Student: The target is a bacterial protein listed as Neuromedin U, with this sequence: MSRFHSGTLAGILALVLLNAASAQAQDGNLAQQAQNPIANLISVPFQNNTNFNVGPYDNDQNILNIQPVIPFKLNEDWNLVTRWILPVVYQPAVYQGDESDFGLGNFNPSFFFVNQVSPTLMIGAGPTFLLPTATDNSLGPEKWGAGPTAAIVWTPSKWVVGALVNNIWSFAGDGSDPDVNAFLFQYFVNYNLKNGWYLTSAPIITANWEAPSDDQWTLPFGGGVGRVFNIGSQPVNMSLQAYDNVITPQNGPDWQARFQIQLLFPTGG

The starting binder is this nanobody, numbered sequentially rather than by an antibody scheme: QVQLQESGGGLVQAGGSLRLSCAASGNKSVFKDMGWYRQAPGKEREFVAAIEYDGDADYADSVKGRFTISRDNAKNTVYLQMNSLKPEDTAVYYCASGYRQYWGQGTQVTVSS

This is the structural model for those sequences.
């Protein structure tokens, strides 16, 4: 089941990217907005992450994040950017006797108060939350969590460079479930090419502070390629990335692939 | 509100020069990437030149070596210096910013032989 789904999804995604090469390209400005997680741009990313060789049976985990981004203008220099992450998870059996599961993970809304420091530099910070929406304990603990999140984005010329950091601590929920104390740091480097193409590296570095000290960190390294273009009148951003987990917990994945399709809703002048 | 105001168009003889200006107002992100497009009667709007906030500029092949785009970040103004003008440069010239989300009203440039 999981290998059929992973191979089929990768094959479909590759075919979509190949067909996108014949579509009408967008200019680089929309690409820079699409690459910026706190941009003043309404968008809906569908980000599929496949984590390969999880556990002693070398099974694959698939996580599709549906993550609308909705900005609200506060004044000339400030926006409130809301990001809503709903995971759809296929969790393979990790240990003998486990069953695979499919369903929703824990919902993760974030609120960034974003300041436009200069035409090419923005910073944002605010709260992030974890809601116990997982449809089974194998897909996420029944815990409520919160913490700070922050981002910085610099967009000189053809670049989009930045970082996003947060930590979430559980504060309520089922006492028999594990506590959440989770660190996330993502840096990203994007270089825009002609006709809406771009090179990208955006590894998501995580730590589970509740794990033993030798099993806390996942540190991926890699990158990929993407393109911003129109399908008919609809602007989209598609990308394909691969990462080797150069540090990973015992039984963590060896490597990961990320495919994203992001619907973009620019306001016209 | 974002506003782009062009000026400097007019009638000029072939081989002559004009300088267009575009003054921009709005939030800071409007001033990051600015550019010029043109549209001749009966033709599609085409790219002319663009300039980044840090001064990095790009040009259409048809105008390279003749047109120069520049910006004054203190005044939030972009200029297009058009030299060695040809009759085929006749068009309405539009200032644009962002993903072409914002446009000025346009300024007419007419090059007579």
């Amino acid at each position: 089941m999981s290998r059929f789904h992973s191979g089929t999804l990768a094959g479909i995604l590759a075919l979509v990217l190949l067909n996108a090469a014949s579509a009408q390209a967008q200019d680089g400005n929309l690409a820079q907005q699409a690459q910026n997680p706190i941009a003043n741009l309404i968008s809906v990313p569908f980000q599929n992450n496949t984590n390969f060789n999880v556990g002693p049976y070398d099974n694959d985990q698939n996580i599709l994040n549906i993550q609308p981004v909705i900005p609200f203008k506060l004044n000339e220099d400030w926006n409130l950017v809301t990001r809503w992450i709903l995971p759809v998870v296929y969790q393979p059996a990790v240990y003998q006797g486990d069953e695979s599961d499919f369903g929703l993970g824990n919902f993760n809304p974030s609120f960034f108060f974003v300041n436009q420091v200069s035409p090419t530099l923005m910073i944002g910070a605010g709260p992030t939350f974890l809601l116990p929406t997982a449809t089974d304990n194998s897909l996420g603990p029944e815990k409520w969590g919160a913490g700070p999140t922050a981002a910085i984005v610099w967009t000189p010329s053809k670049w989009v460079v930045g970082a996003l950091v947060n930590n979430i601590w559980s504060f309520a929920g089922d006492g028999s479930d594990p506590d959440v104390n989770a660190f996330l740091f993502q840096y990203f480097v994007n270089y825009n090419l002609k006709n809406g193409w771009y090179l990208t590296s955006a590894p998501i570095i995580t730590a589970n502070w509740e794990a033993p000290s030798d099993d806390q960190w996942t540190l991926p390294f890699g990158g990929g390629v993407g393109r911003v273009f129109n399908i008919g009148s609809q602007p989209v951003n598609m990308s394909l990335q691969a990462y080797d987990n150069v540090i990973t917990p015992q039984n963590g994945p060896d490597w990961q692939a990320r495919f994203q399709i992001q619907l973009l809703f620019p306001t016209g002048g | 509100q974002v506003q782009l105001q062009e000026s400097g168009g007019g009638l000029v003889q072939a081989g002559g020069s004009l300088r267009l200006s575009c003054a921009a107002s709005g939030n800071k992100s409007v001033f990051k990437d600015m550019g010029w497009y043109r549209q001749a009667p009966g033709k599609e709007r085409e790219f002319v030149a663009a300039i980044e906030y840090d001064g990095d500029a790009d040009y259409a092949d048809s105008v390279k070596g003749r047109f120069t785009i520049s910006r004054d970040n203190a005044k939030n103004t972009v200029y297009l210096q058009m030299n060695s003008l040809k009759p085929e440069d006749t068009a309405v010239y539009y200032c644009a910013s962002g993903y072409r989300q914002y446009w000025g009203q346009g300024t007419q440039v007419t090059v007579s032989s």

Where do they meet?

Tutor: The site is mostly target loops, which supply Asp27, Glu76, Asp77, Pro119, Thr120 and Thr155 through Lys158. Strands add Lys73 and Asn115 through Ser118, and helical parts add Asn29 and Gln32. Every structure and outcome here is computed, with no experimental confirmation.

Student: The first variant combines K32Q, D33H and G98T. The binder's Lys32, in CDR1, hydrogen-bonds to target Gln32 and rests against Pro119, Thr120 and Thr155. Its Asp33 and Gly98 only graze target Asn29. What happens?

Tutor: Computed binding goes down, and no reliable pose emerges. Losing the lysine's contacts could be responsible, but the three edits cannot be separated.

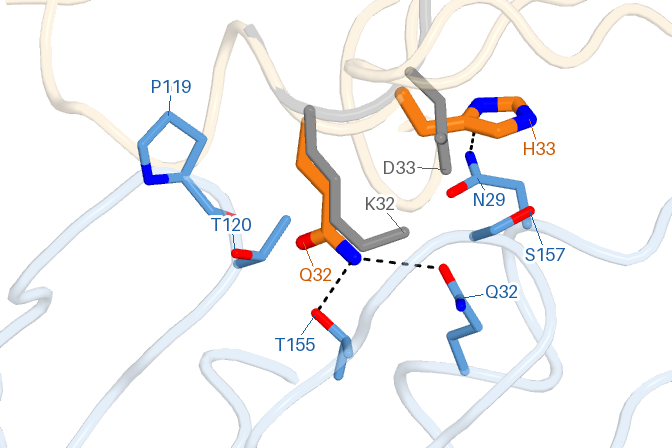
K32Q and D33H near target Asn29, Gln32, Pro119 and Thr155, with old side chains gray, new ones orange and target residues blue. Here and below, any dashes link polar atoms that lie close in one sampled model; some don't hold up in repeat predictions, and the text doesn't count them.

Student: What about F31V? Phe31 in CDR1 only brushes target Pro119.

Tutor: It is predicted to be harmful, leaving the pose uncertain. So light a contact hardly explains that; perhaps the small, branched valine supports the loop poorly.

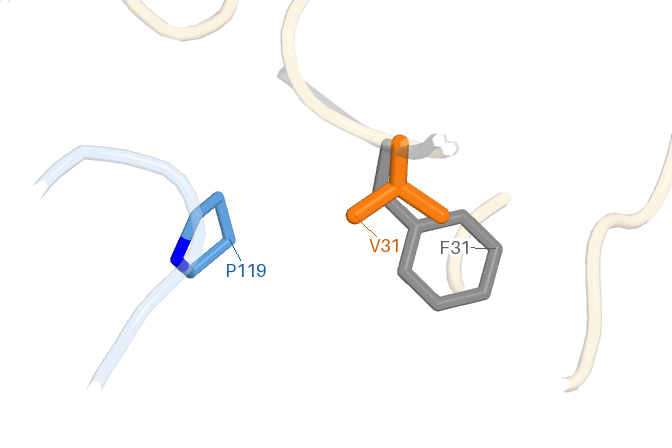
F31V beside target Pro119.

Student: And K32R, Y53W and Y99T together? Besides Lys32, these replace CDR2's Tyr53, which lies against target Pro119 and Thr120, and CDR3's Tyr99, against target Asn29.

Tutor: Predicted binding is reduced, with no dependable placement. Arginine keeps the charge at 32, but its broader tip may fit badly. Either tyrosine edit could also be at fault.

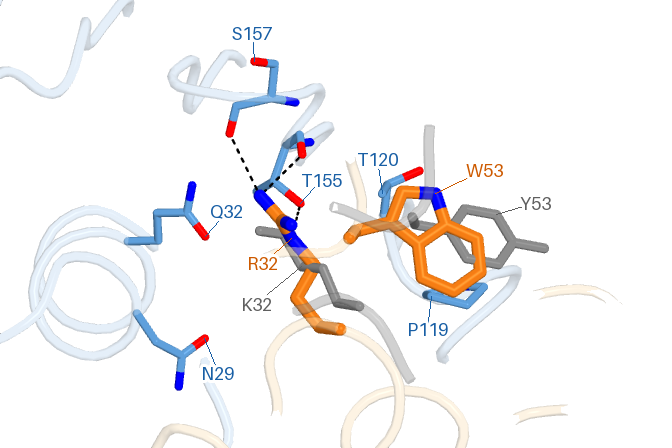
K32R and Y53W near target Gln32, Pro119, Thr120 and Thr155.

Student: How about K28F, K32W and G98S? Lys28 in CDR1 forms a salt bridge with target Asp77 and a hydrogen bond to the backbone of Val117. The other two positions make the contacts already described.

Tutor: This variant is predicted to bind more weakly, and its position is unresolved. Trading both lysines for aromatic rings removes their charges, a plausible cost, though no edit is isolated. The starting design remains the baseline.

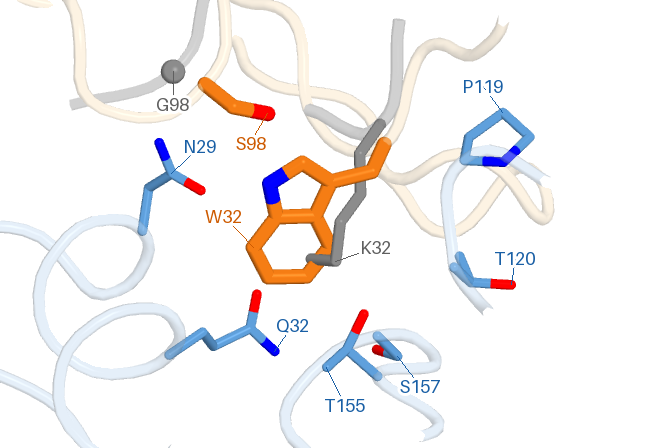
K32W and G98S, laid onto the earlier design's pose, near target Asn29, Gln32, Pro119 and Thr155.

Student: What does D33E do alone? Asp33, in CDR1, has just that faint contact with target Asn29.

Tutor: Computed binding goes up sharply, and this becomes the baseline. Glu33 makes no consistent contact with the target, so direct contacts don't explain the gain. The same charge on a longer side chain may help arrange the binder's own loops.

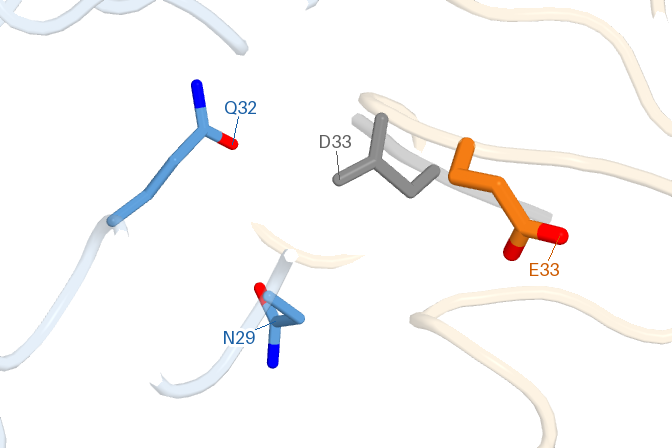
D33E near target Asn29 and Gln32.

Student: Then Y99F, in the CDR3 ring that rests on target Asn29?

Tutor: Predicted binding is reduced. Phe99 still packs there, but a salt bridge that the baseline has between binder Asp56 and target Lys158 disappears. The hydroxyl may help seat the binder among polar neighbours.

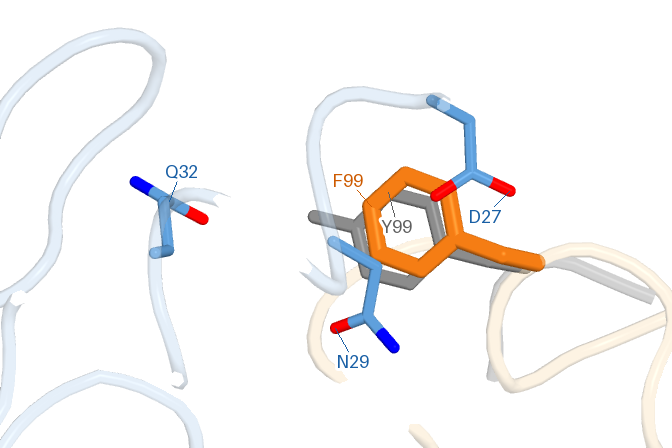
Y99F near target Asp27, Asn29 and Gln32.

Student: Consider G26N, K28P and F31Y, all in CDR1. Gly26 grazes target Glu76, and Phe31 grazes Pro119. Lys28 now hydrogen-bonds to the backbone of target Gln116 and Val117 and packs along Gln116, Ser118 and Pro119.

Tutor: The combination is predicted to be very harmful, and no trustworthy pose remains. Proline cannot donate those hydrogen bonds and restricts the backbone, making it a suspect, but the other edits may contribute.

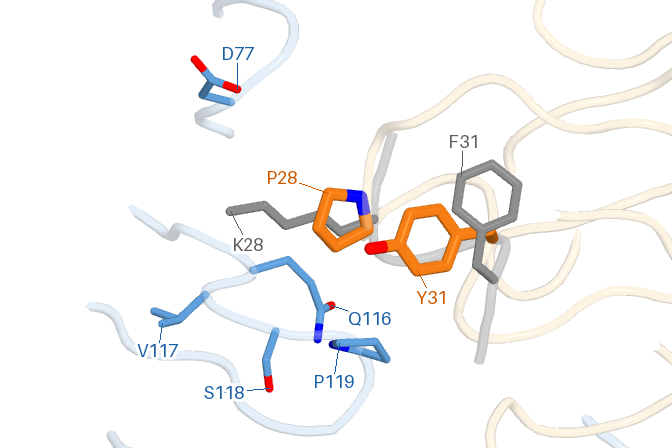
K28P and F31Y near target Asp77 and Gln116 through Pro119.

Student: And K28R, replacing that same lysine along the target's Gln116 strand?

Tutor: Predicted binding is improved, so Arg28 joins the baseline. It forms a salt bridge and a backbone hydrogen bond with target Asp77, hydrogen-bonds to the backbone of Gln116, and packs against both residues and Ser118. Its long side chain and broad charged tip probably let it engage the acidic loop and the strand together.

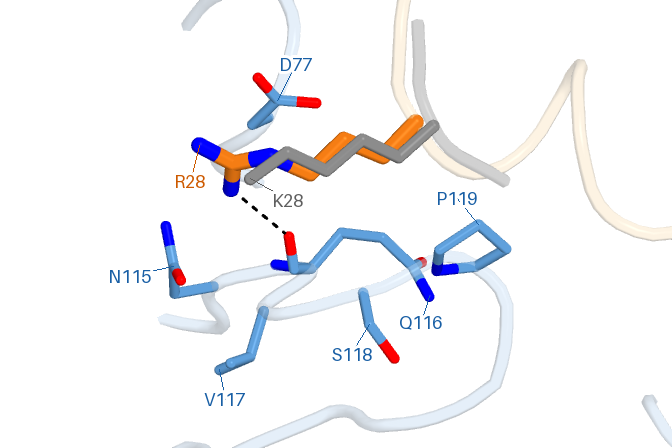
K28R beside target Asp77 and Asn115 through Pro119.

Student: What about D54N? Asp54 in CDR2 hydrogen-bonds to the backbone of target Ser157.

Tutor: Computed binding goes down steeply. Asn54 loses that bond and scarcely reaches Ser157. The two side chains are similar in size, but a charged carboxylate is the stronger hydrogen-bond acceptor, which likely matters against this backbone.

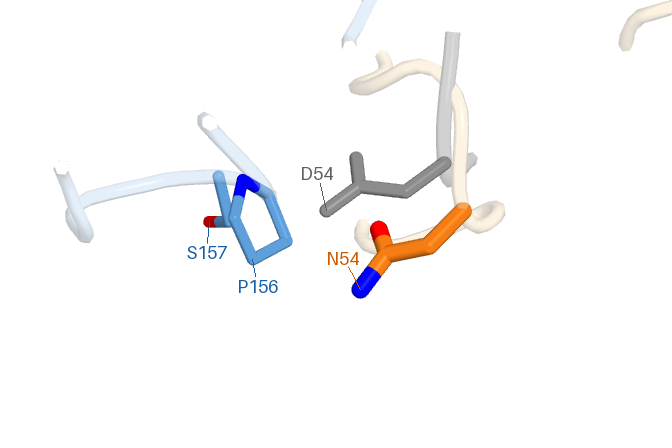
D54N beside target Pro156 and Ser157.

Student: And Y53W by itself, where the binder's tyrosine covers target Pro119 and Thr120?

Tutor: It is predicted to be harmless, with binding about the same, and the baseline keeps tyrosine. Trp53 covers the same residues. Proline packs well against aromatic faces, and either ring system seems to serve.

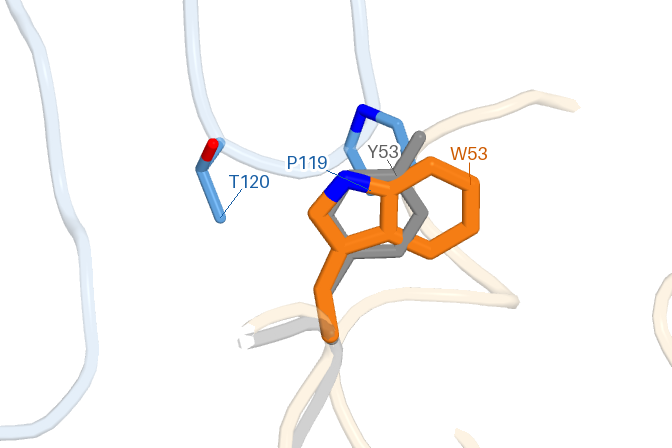
Y53W against target Pro119 and Thr120.

Student: How does K32H fare? Binder Lys32 now hydrogen-bonds to target Gln32 and to both the side chain and backbone of Thr155, while packing against Pro119, Thr120 and Thr155.

Tutor: The variant is predicted to bind far more weakly, without a settled pose. Histidine is shorter and mostly uncharged, so it probably cannot reach those partners. Glutamine, arginine and tryptophan also appeared here in weaker variants, but only this edit isolates the position.

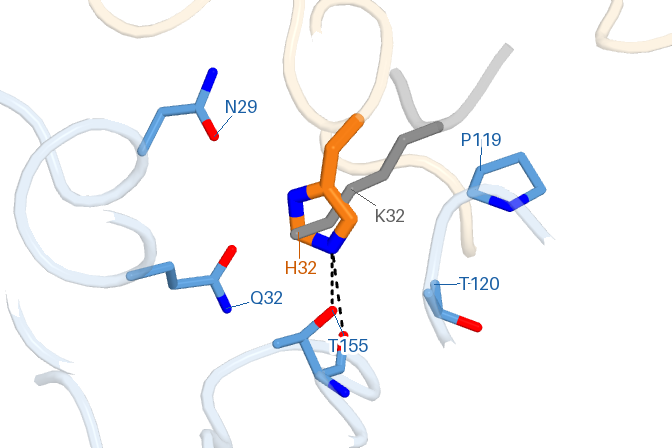
K32H near target Gln32, Pro119, Thr120 and Thr155.

Student: What of Y53Q, again at the ring over target Pro119 and Thr120?

Tutor: Predicted binding is greatly reduced, and the binder has no clear placement. Since tyrosine and tryptophan both suit this spot, the flexible, polar glutamine probably lacks the broad flat surface it needs.

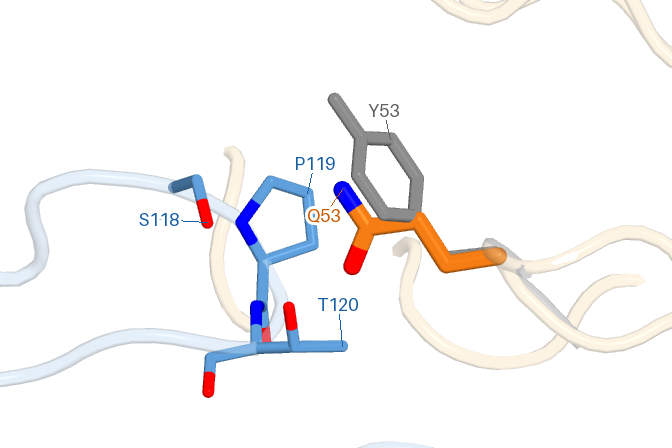
Y53Q, laid onto the earlier design's pose, near target Ser118, Pro119 and Thr120.

Student: And Q101N? Gln101 in CDR3 makes only glancing contact with target Thr267, near the chain's end.

Tutor: Computed binding goes down. The shorter Asn101 packs against target Gly269 instead, and that shift offers no clear explanation.

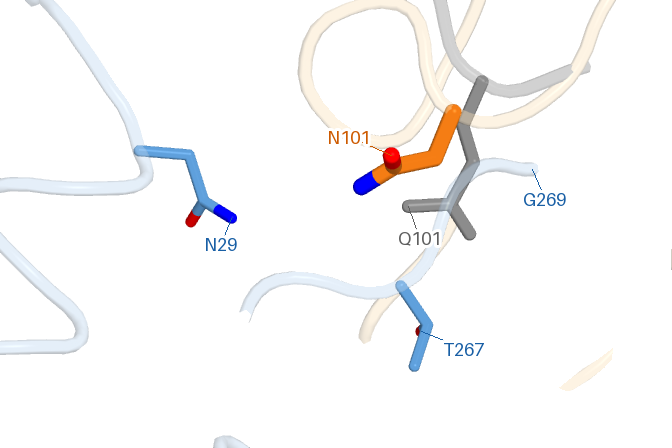
Q101N near target Asn29, Thr267 and Gly269.

Student: What about Q101Y, at the same glutamine beside target Thr267?

Tutor: It is predicted to be strongly harmful. Yet Tyr101 hydrogen-bonds to target Thr267 and packs along Thr267, Gly268 and Gly269, while binder Tyr99 gains a hydrogen bond to target Gln32. The contacts don't account for the loss. Both replacements touch more of the target's tail, which may be too mobile to offer a useful grip.

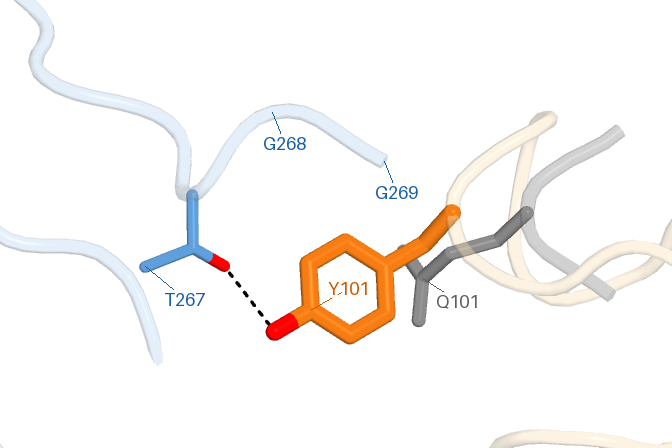
Q101Y beside target Thr267, Gly268 and Gly269.

Student: Then R100S? Arg100 in CDR3 forms a salt bridge with target Asp27.

Tutor: This variant is predicted to bind more weakly. Ser100 keeps no lasting target contact, presumably because it has neither the reach nor the charge to pair with Asp27.

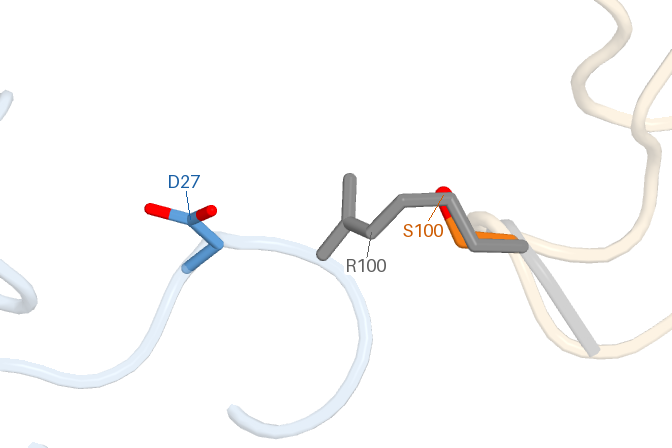
R100S near target Asp27.

Student: Y99F comes up again, now with Arg28 in the baseline. Tyr99 still leans on target Asn29. What is the outcome?

Tutor: Predicted binding is reduced once more. Phe99 keeps the packing, and binder Arg28 even gains a hydrogen bond to the backbone of target Val117. The Asp56 salt bridge is not lost this time, so it cannot be the general explanation. The hydroxyl appears useful, though the contacts don't show why.

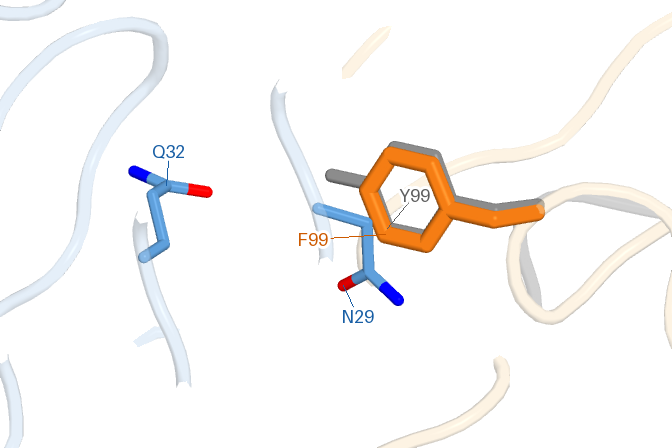
Y99F near target Asn29 and Gln32.

Student: How about S29A, F31L and Y53W? Ser29 in CDR1 rests on target Gln116, Phe31 brushes Pro119, and Tyr53 covers Pro119 and Thr120.

Tutor: The variant is predicted to bind more tightly and becomes the baseline. Ala29, Leu31 and Trp53 keep the same partners, so the contacts leave the gain unexplained. Y53W alone made little difference, which points to the CDR1 edits or to the combination. Leucine may fill space that valine could not, but it is never tested alone.

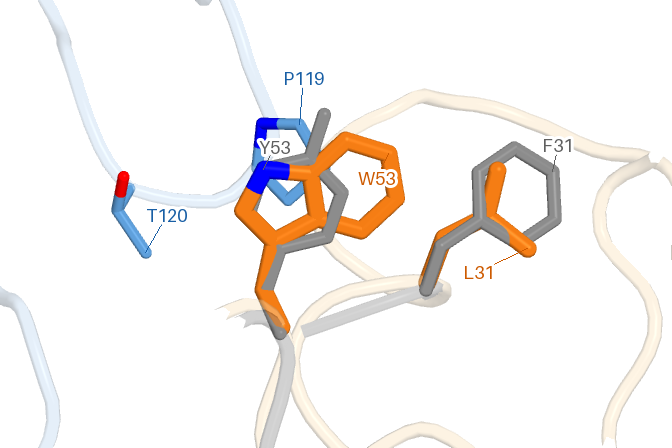
Y53W and F31L beside target Pro119 and Thr120.

Student: Which design comes out best overall?

Tutor: That last one, carrying K28R, S29A, F31L, D33E and Y53W. Its predicted binding is greatly improved over the start, although confidence in the modelled interface is only moderate. Its sequence is: QVQLQESGGGLVQAGGSLRLSCAASGNRAVLKEMGWYRQAPGKEREFVAAIEWDGDADYADSVKGRFTISRDNAKNTVYLQMNSLKPEDTAVYYCASGYRQYWGQGTQVTVSS

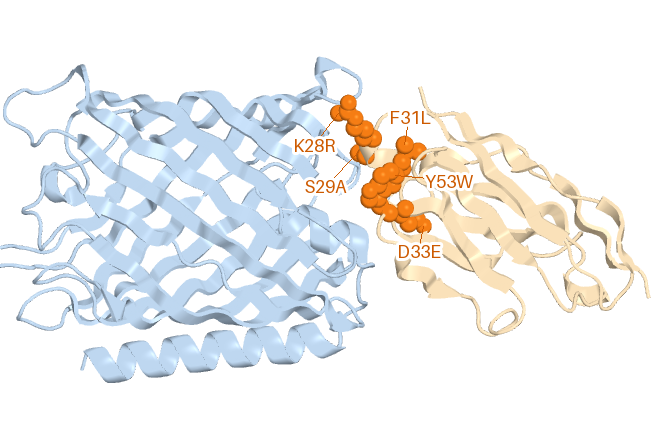
The final complex, with the target pale blue, the binder pale orange and side chains that differ from the start as orange spheres.

Student: So what does this target want from a binder?

Tutor: The predictions favor long, positively charged side chains at three binder positions: Arg28 spanning target Asp77 and Gln116, Lys32 reaching target Gln32 and Thr155, and Arg100 pairing with Asp27. In CDR2 they favor tyrosine or tryptophan at 53, over target Pro119 and Thr120, and aspartate at 54, against the backbone of Ser157. Binder Glu52 and Asp56 also meet Ser157, and Asp56 pairs with Lys158, though neither is tested by an edit.

They also prefer tyrosine at 99, against target Asn29, and glutamate at 33, despite its lack of steady contact. Ala29 and Leu31 are supported only as part of a combination.

They argue against replacing binder Lys32, putting valine at 31, removing the ring at 53, neutralizing 54 or 100, dropping the hydroxyl at 99, or swapping Gln101 to touch more of the target's tail. Extra contacts alone do not mean tighter predicted binding here.